# Single replacements in a minibinder against a Paxillus rubicundulus DUF4219 protein

The target is a DUF4219 domain-containing protein from Paxillus rubicundulus Ve08.2h10.

Target sequence: MGKYDHIPMLTGLENYHAWRTDMKYALGAEDLWCHVSTGTDPSDPLDFASIKPLPTVIVQPTEAETLAIRKWLVDDIKTKGFIHCFLSTPIRQIVPNDQATTVRAIWDIIGRHYRRKDLSTQFVIRKQLAALRMKDASNASRYVGEHLSL

Starting binder, the initial template: MLRESRYARARREWLERVEKQFHEAAAKVKSEEEFRSVAQAFRDFLHDEELFEEMYREVKKAFEKRQR

Here is the predicted structure of the unmutated complex.
């Protein structure tokens, strides 16, 4: 993994967004982002959700369908292994460690964990910005500490 | 009105197609032994014991009703 030595270990909210961005580009370069993505960016044709291939007849897959399923499973394991290389020990404890769990599920768990924390931080910033705007709007009034406690 | 992500919709549709085929395969067999063989093929395909057991429970109910 020499070419990815610049990717930080995920340690917390302080580096989550940088880690997520670096991981996205690294996975994209390996043609593995589709194993993680939920297909939410309509402007990116590579931002689609790759789901385990479904044979036309599940109990009698063709040779080609069997190979496609195997490739998908191998790519999912590769993506999972790659992500684990950049998780600090405490973060590894919040993700499942079994073969049935897809890498997308792991990514979603991490994202939900930091989405809650990130929203809390954004909420605090929005309150501080609102207080500054209220302070500016009340320059002609005696507004001091009566409206917000930060 | 809840919005379902594109992935959630695609996965739900994927699961529905798998379960439909499981039901169809189960409807083509008569014996418990044949049913167990069909179930094993779907267990192997899903490679997810919890998901298989949830689906198996419903398909087995339908199979048993057809045997009555």
């Amino acid at each position: 993994m020499g070419k990815y030595d610049h990717i930080p270990m995920l340690t917390g909210l302080e580096n989550y967004h940088a880690w997520r961005t670096d991981m996205k580009y690294a996975l994209g370069a390996e043609d593995l982002w589709c194993h993680v993505s939920t297909g939410t960016d309509p402007s990116d044709p590579l931002d689609f959700a790759s789901i385990k291939p479904l044979p036309t007849v599940i109990v009698q897959p063709t040779e080609a369908e069997t190979l496609a399923i195997r490739k998908w499973l191998v790519d999912d394991i590769k993506t999972k292994g790659f992500i684990h290389c950049f998780l600090s020990t405490p973060i590894r404890q919040i993700v499942p460690n079994d073969q049935a769990t897809t890498v997308r599920a792991i990514w979603d768990i991490i994202g939900r964990h930091y989405r809650r924390k990130d929203l809390s931080t954004q909420f605090v910033i929005r309150k501080q910005l609102a207080a500054l705007r209220m302070k500016d709007a009340s320059n002609a009034s005696r507004y001091v500490g009566e409206h917000l406690s930060l | 009105m809840l919005r379902e992500s594109r992935y959630a919709r695609a996965r739900r549709e994927w699961l529905e197609r798998v379960e439909k085929q499981f039901h169809e395969a189960a409807a083509k067999v008569k014996s418990e032994e044949e049913f167990r063989s069909v179930a094993q093929a779907f267990r192997d395909f899903l490679h997810d014991e919890e998901l298989f057991e949830e689906m198996y429970r419903e398909v087995k109910k339908a199979f048993e009703k057809r045997q009555r």

All structures and binding outcomes are computational predictions, and none has been measured.

## A41I

Ala41, in the binder's second helix, packs against target Val59. Predicted binding improves with A41I, and this mutant becomes the template. Isoleucine keeps the Val59 contact, probably burying more nonpolar surface with its larger, branched side chain. Binder Gln21 also gains a hydrogen bond to the backbone of target Pro55.

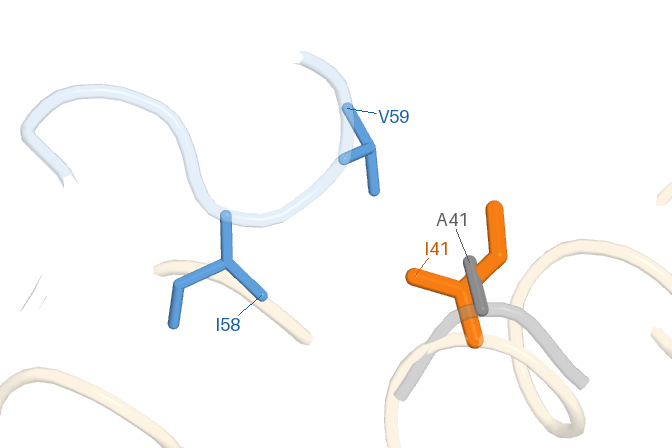
A41I beside target Ile58 and Val59, with the old side chain gray, the new one orange and target residues blue. The close-ups each come from a single predicted structure, whose polar contacts are dashed; only those that persist from model to model count as bonds in the text.

## H47M

His47, in the loop after the second helix, rests on target Gln99 and Ala100. Computed affinity rises with H47M, which is carried forward. Methionine gives up Gln99, keeps Ala100 and reaches target Lys52, Leu73 and Thr102. A flexible, nonpolar chain seems to suit this patch better than a polar ring.

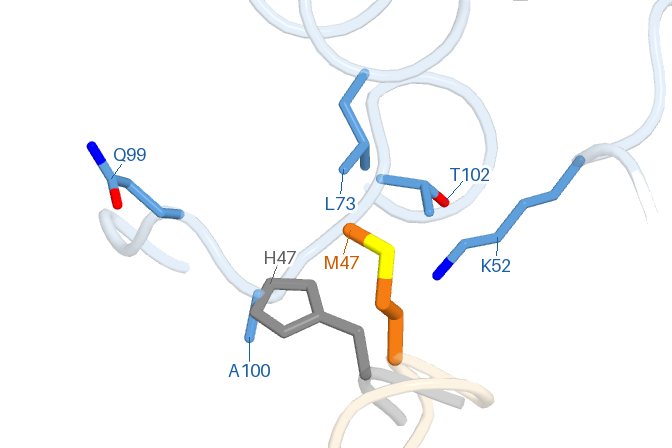
H47M with target Lys52, Leu73, Gln99, Ala100 and Thr102, the old binder overlaid on the new pose.

## Q21A

Gln21, in the first helix, hydrogen-bonds to the backbone of target Pro55, Thr56 and Ile58 and packs against Val57 and Ile58. The prediction for Q21A is far worse, and the template stands. Alanine retains only the packing on Ile58, while binder Met47 trades target Lys52 and Ala100 for Gln99. Losing the amide that pairs with the target loop's backbone is the likely main cost.

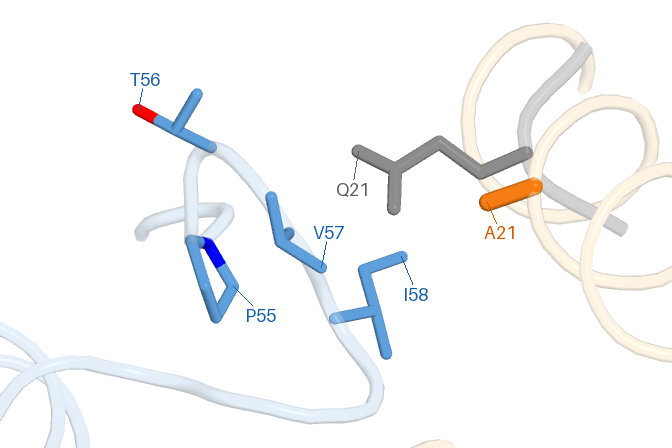
Q21A with target Pro55, Thr56, Val57 and Ile58.

## V18A

Val18, in the first helix, lies against target Ile58. Following V18A, the target is expected to be bound about as well as by the template, which is retained. Alanine only grazes target Leu54 and Ile58, and binder Trp14 loses its packing on Lys52. The valine contact apparently contributes little.

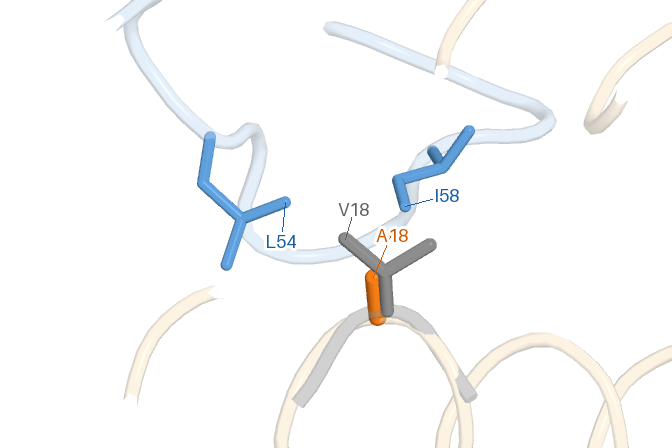
V18A with target Leu54 and Ile58.

## R17M

Arg17, also in the first helix, packs against target Leu54. Modelled binding holds with R17M, and the replacement is not adopted. The pose shifts, but methionine still meets Leu54, suggesting that this contact uses arginine's aliphatic stem and does not need its charge.

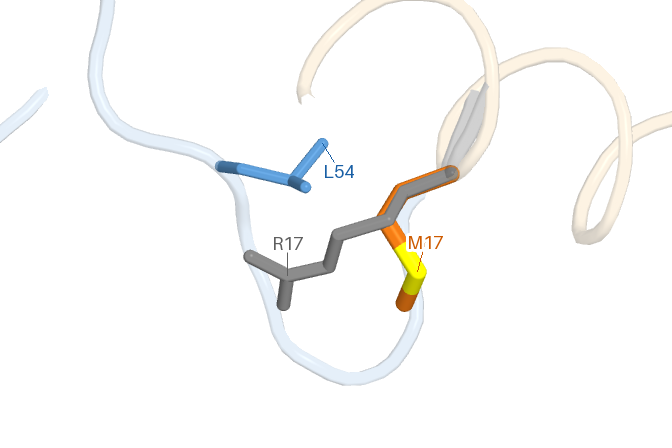
R17M with target Leu54, the old binder overlaid on the new pose.

## Q21F

Phenylalanine replaces Gln21, which bonds to the backbone of target Pro55, Thr56 and Ile58. Predicted affinity falls, so glutamine stays. The ring packs on target Leu54 and Thr56 but cannot form those hydrogen bonds. In a shifted pose, binder Tyr7 leaves target Thr38 and Arg104 for Phe48, and binder Trp14 leaves Leu54. New contacts from binder Ser5 to target Gly39 and binder Arg11 to target Ile51 apparently do not compensate.

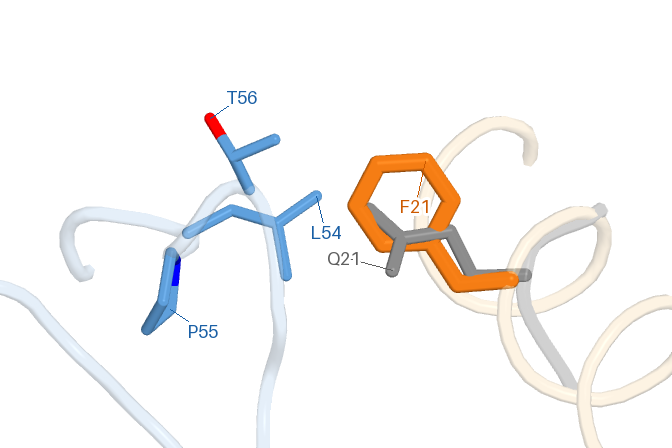
Q21F with target Leu54, Pro55 and Thr56, the old binder overlaid on the new pose.

## Q21M

Here Gln21, with its hydrogen bonds to the target loop, gives way to methionine, a side chain of similar length. In a word, the prediction is worse, and the template is unchanged. Met21 packs on target Leu54 and Ile58 without hydrogen bonding. The pose shifts and gains the same outlying contacts as in Q21F, while binder Tyr7 loses target Thr38, Ala49 and Ile51. Length alone appears unable to substitute for the amide.

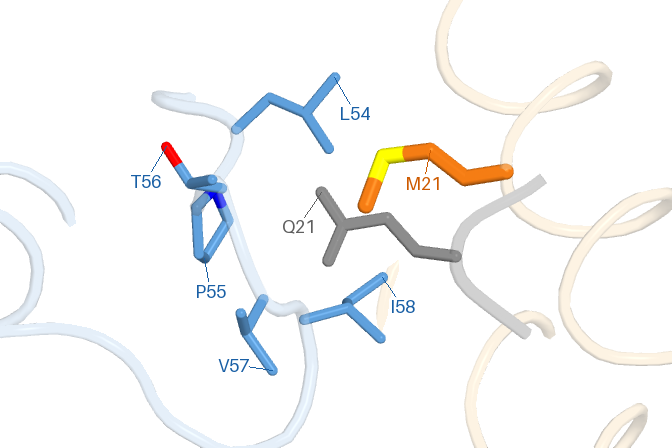
Q21M with target Leu54, Pro55, Thr56, Val57 and Ile58.

## D44N

Asp44, in the second helix, makes only glancing contact with target Lys52. Following D44N, binding is expected to be weaker than with the template, so aspartate is kept. Asparagine is just as peripheral, and binder Met47 loses its packing on Lys52. The negative charge may attract the lysine and help position it, although no salt bridge is seen.

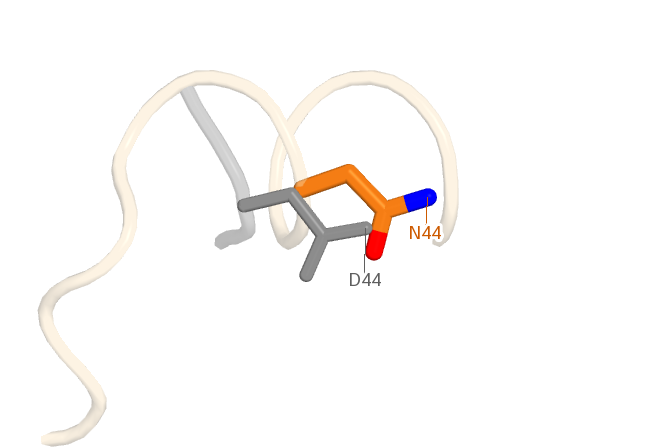
D44N, with no target residue near enough to be drawn.

## Q21H

Histidine replaces Gln21, the binder's partner for the backbone of target Pro55, Thr56 and Ile58. Predicted binding worsens greatly, and the mutant is set aside. His21 keeps the Thr56 hydrogen bond and the Ile58 packing but loses the other bonds and the Val57 contact; binder Met47 also leaves target Lys52. A rigid ring probably cannot reproduce the amide's geometry. The contacts do not explain why it fares worse than phenylalanine or methionine.

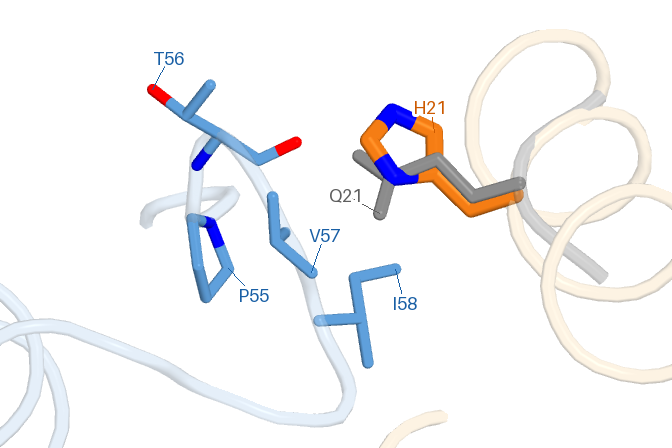
Q21H with target Pro55, Thr56, Val57 and Ile58.

## F45H

Phe45, in the second helix, packs against target Lys52, Leu54, Pro55 and Ile58, and its backbone hydrogen-bonds to Lys52. Computed affinity increases with F45H, making this mutant the template. Histidine keeps all of these contacts except the packing on Lys52, and the pose shifts.

Binder Asp44 gains a hydrogen bond from its own backbone to Lys52, and binder Arg17 bonds to the Pro55 backbone as Gln21 releases it. Binder Val18 moves from Ile58 to Leu54, and Trp14 stops packing on Lys52. The smaller ring may let the binder settle more favorably against the loop.

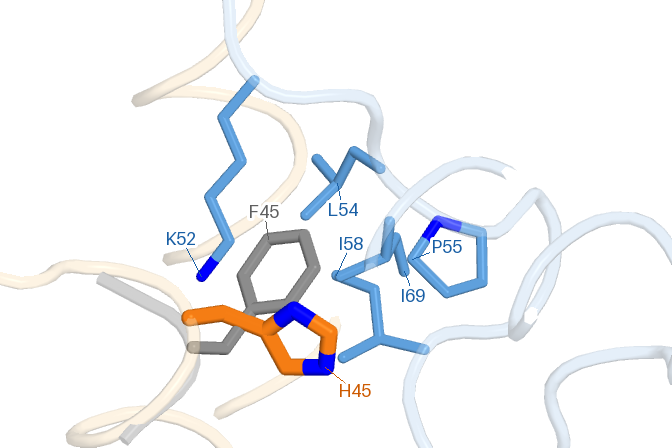
F45H with target Lys52, Leu54, Pro55, Ile58 and Ile69, the old binder overlaid on the new pose.

## S5T

Ser5, in the binder's N-terminal loop, has no persistent target contact. The prediction for S5T is neutral, and serine remains. Threonine touches target Thr40 in a shifted pose, but this small contact at the edge of the interface seems to add little.

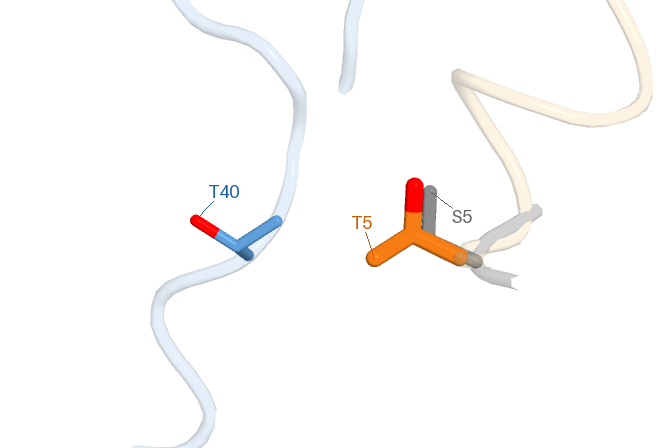
S5T with target Thr40.

## H45Y

His45 packs on target Leu54, Pro55 and Ile58 and bonds through its backbone to Lys52. Following H45Y, the target is expected to be bound less well, so the template keeps histidine. Tyrosine adds hydrogen bonds to the backbone of target Lys52 and Pro53 and packs on Lys52 and Ile69, but loses Pro55.

The pose shifts much as in Q21M, with binder Tyr7 leaving target Thr38, Ala49 and Ile51 for Phe48. Histidine is the smallest and most favored of the rings tried here, so extra bulk may cost more across the interface than it gains locally.

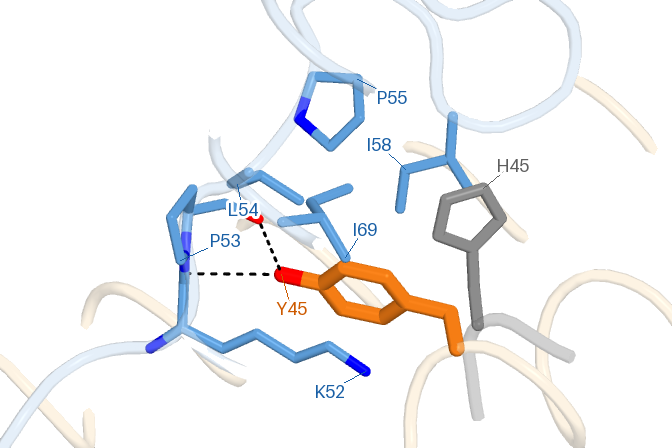
H45Y with target Lys52, Pro53, Leu54, Pro55, Ile58 and Ile69.

## Q67M

Gln67, near the end of the third helix, makes no lasting contact with the target. Predicted binding holds with Q67M, and the template is unchanged. Methionine likewise finds no partner, which probably accounts for the lack of effect.

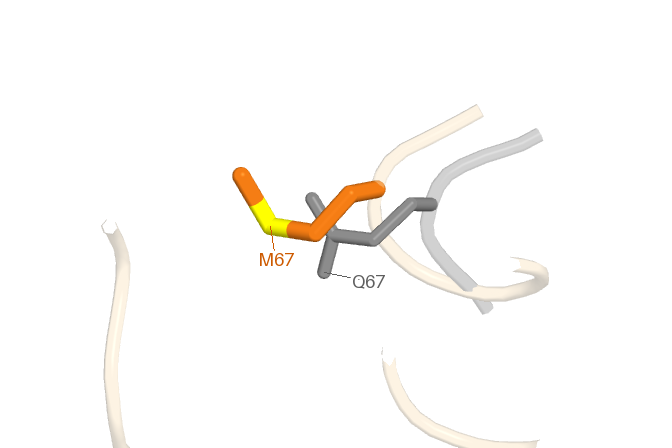
Q67M, with no target residue within drawing range.

## H23R

His23 lies in the first helix but has no stable target contact. Computed affinity is maintained with H23R, which is not carried forward. Arginine also stays clear of the target, and its positive charge brings no apparent benefit.

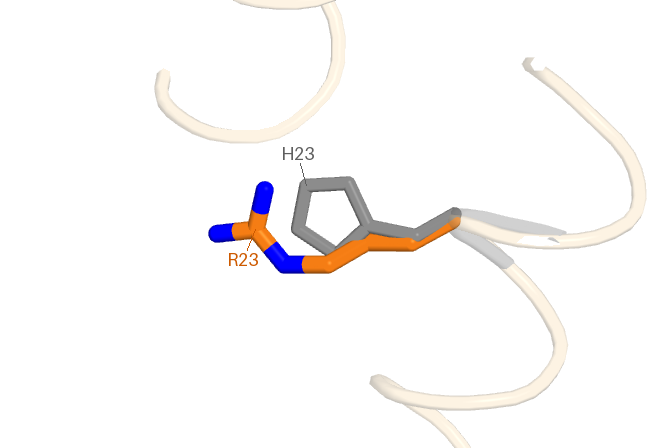
H23R, with no target residue close enough to show.

## M47L

Met47 reaches from its binder loop to target Lys52, Leu73, Ala100 and Thr102. The prediction for M47L is worse, and methionine is retained. Leucine loses Leu73 while keeping the rest. Histidine also missed Leu73, so reaching it with a long, unbranched chain probably matters more than hydrophobicity alone.

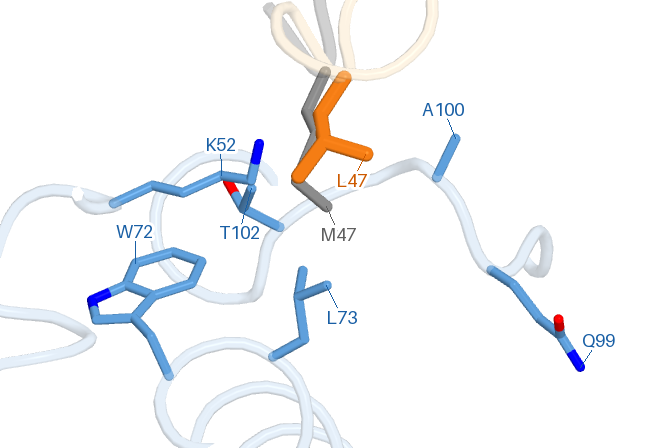
M47L with target Lys52, Trp72, Leu73, Gln99, Ala100 and Thr102.

## F42M

Phe42, in the second helix, packs against target Ile58 and Val59. Following F42M, binding is expected to match that of the template, which stays in place. Methionine keeps Ile58 and loses Val59, while binder Val18 regains Ile58. These changes may offset each other, and an aromatic ring appears dispensable here.

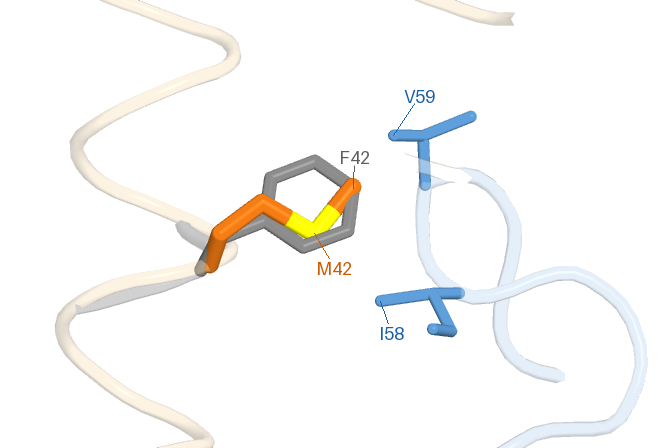
F42M with target Ile58 and Val59.

## R17K

Arg17 now both packs on target Leu54 and hydrogen-bonds to the Pro55 backbone. Modelled binding holds with R17K, and arginine remains. Lysine preserves both interactions and also touches target Thr56. Together with R17M in the earlier template, this suggests that several long side chains can cover Leu54.

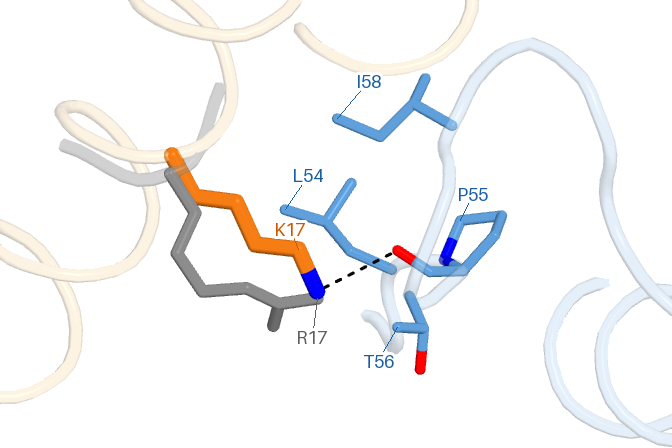
R17K with target Leu54, Pro55, Thr56 and Ile58.

## The resulting design and the target's preferences

The best design carries A41I, H47M and F45H. It is predicted to bind far better than the starting binder, with a confidently modelled interface.

Final sequence: MLRESRYARARREWLERVEKQFHEAAAKVKSEEEFRSVAQIFRDHLMDEELFEEMYREVKKAFEKRQR

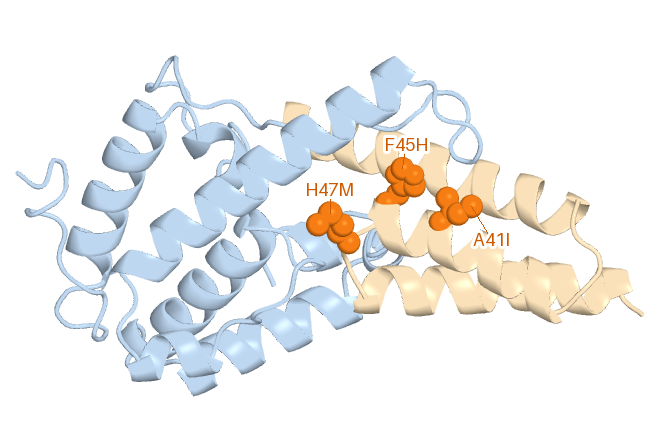
The final complex, with the target pale blue, the binder pale orange and the side chains that differ from the start as orange spheres.

The predictions favor a binder that combines backbone hydrogen bonds with nonpolar packing along the target loop from Ile51 to Val59. Binder position 21 is best served by glutamine, bonded to the backbone of target Thr56 and Ile58. Position 45 favors a compact histidine ring against Leu54, Pro55 and Ile58, and position 47 a methionine long enough to reach Leu73. Aspartate is preferred at 44, near target Lys52. Isoleucine is favored over alanine at 41, although its Val59 contact is not evident in the final model.

Binder Tyr7 packs on target Thr38, Ala49, Ile51 and Arg104, while Trp14 covers Ile51 and Leu54 and bonds to the Lys52 backbone. Neither was replaced, so their importance is inferred from contacts. Binder positions 17, 18 and 42 tolerate the alternatives tried, and replacements at 5, 23 and 67 offer no predicted gain.

The predictions argue against replacing Gln21, neutralizing Asp44, enlarging the ring at 45 or shortening the side chain at 47. Added local contacts are also a poor guide when the pose moves Tyr7 off its usual patch.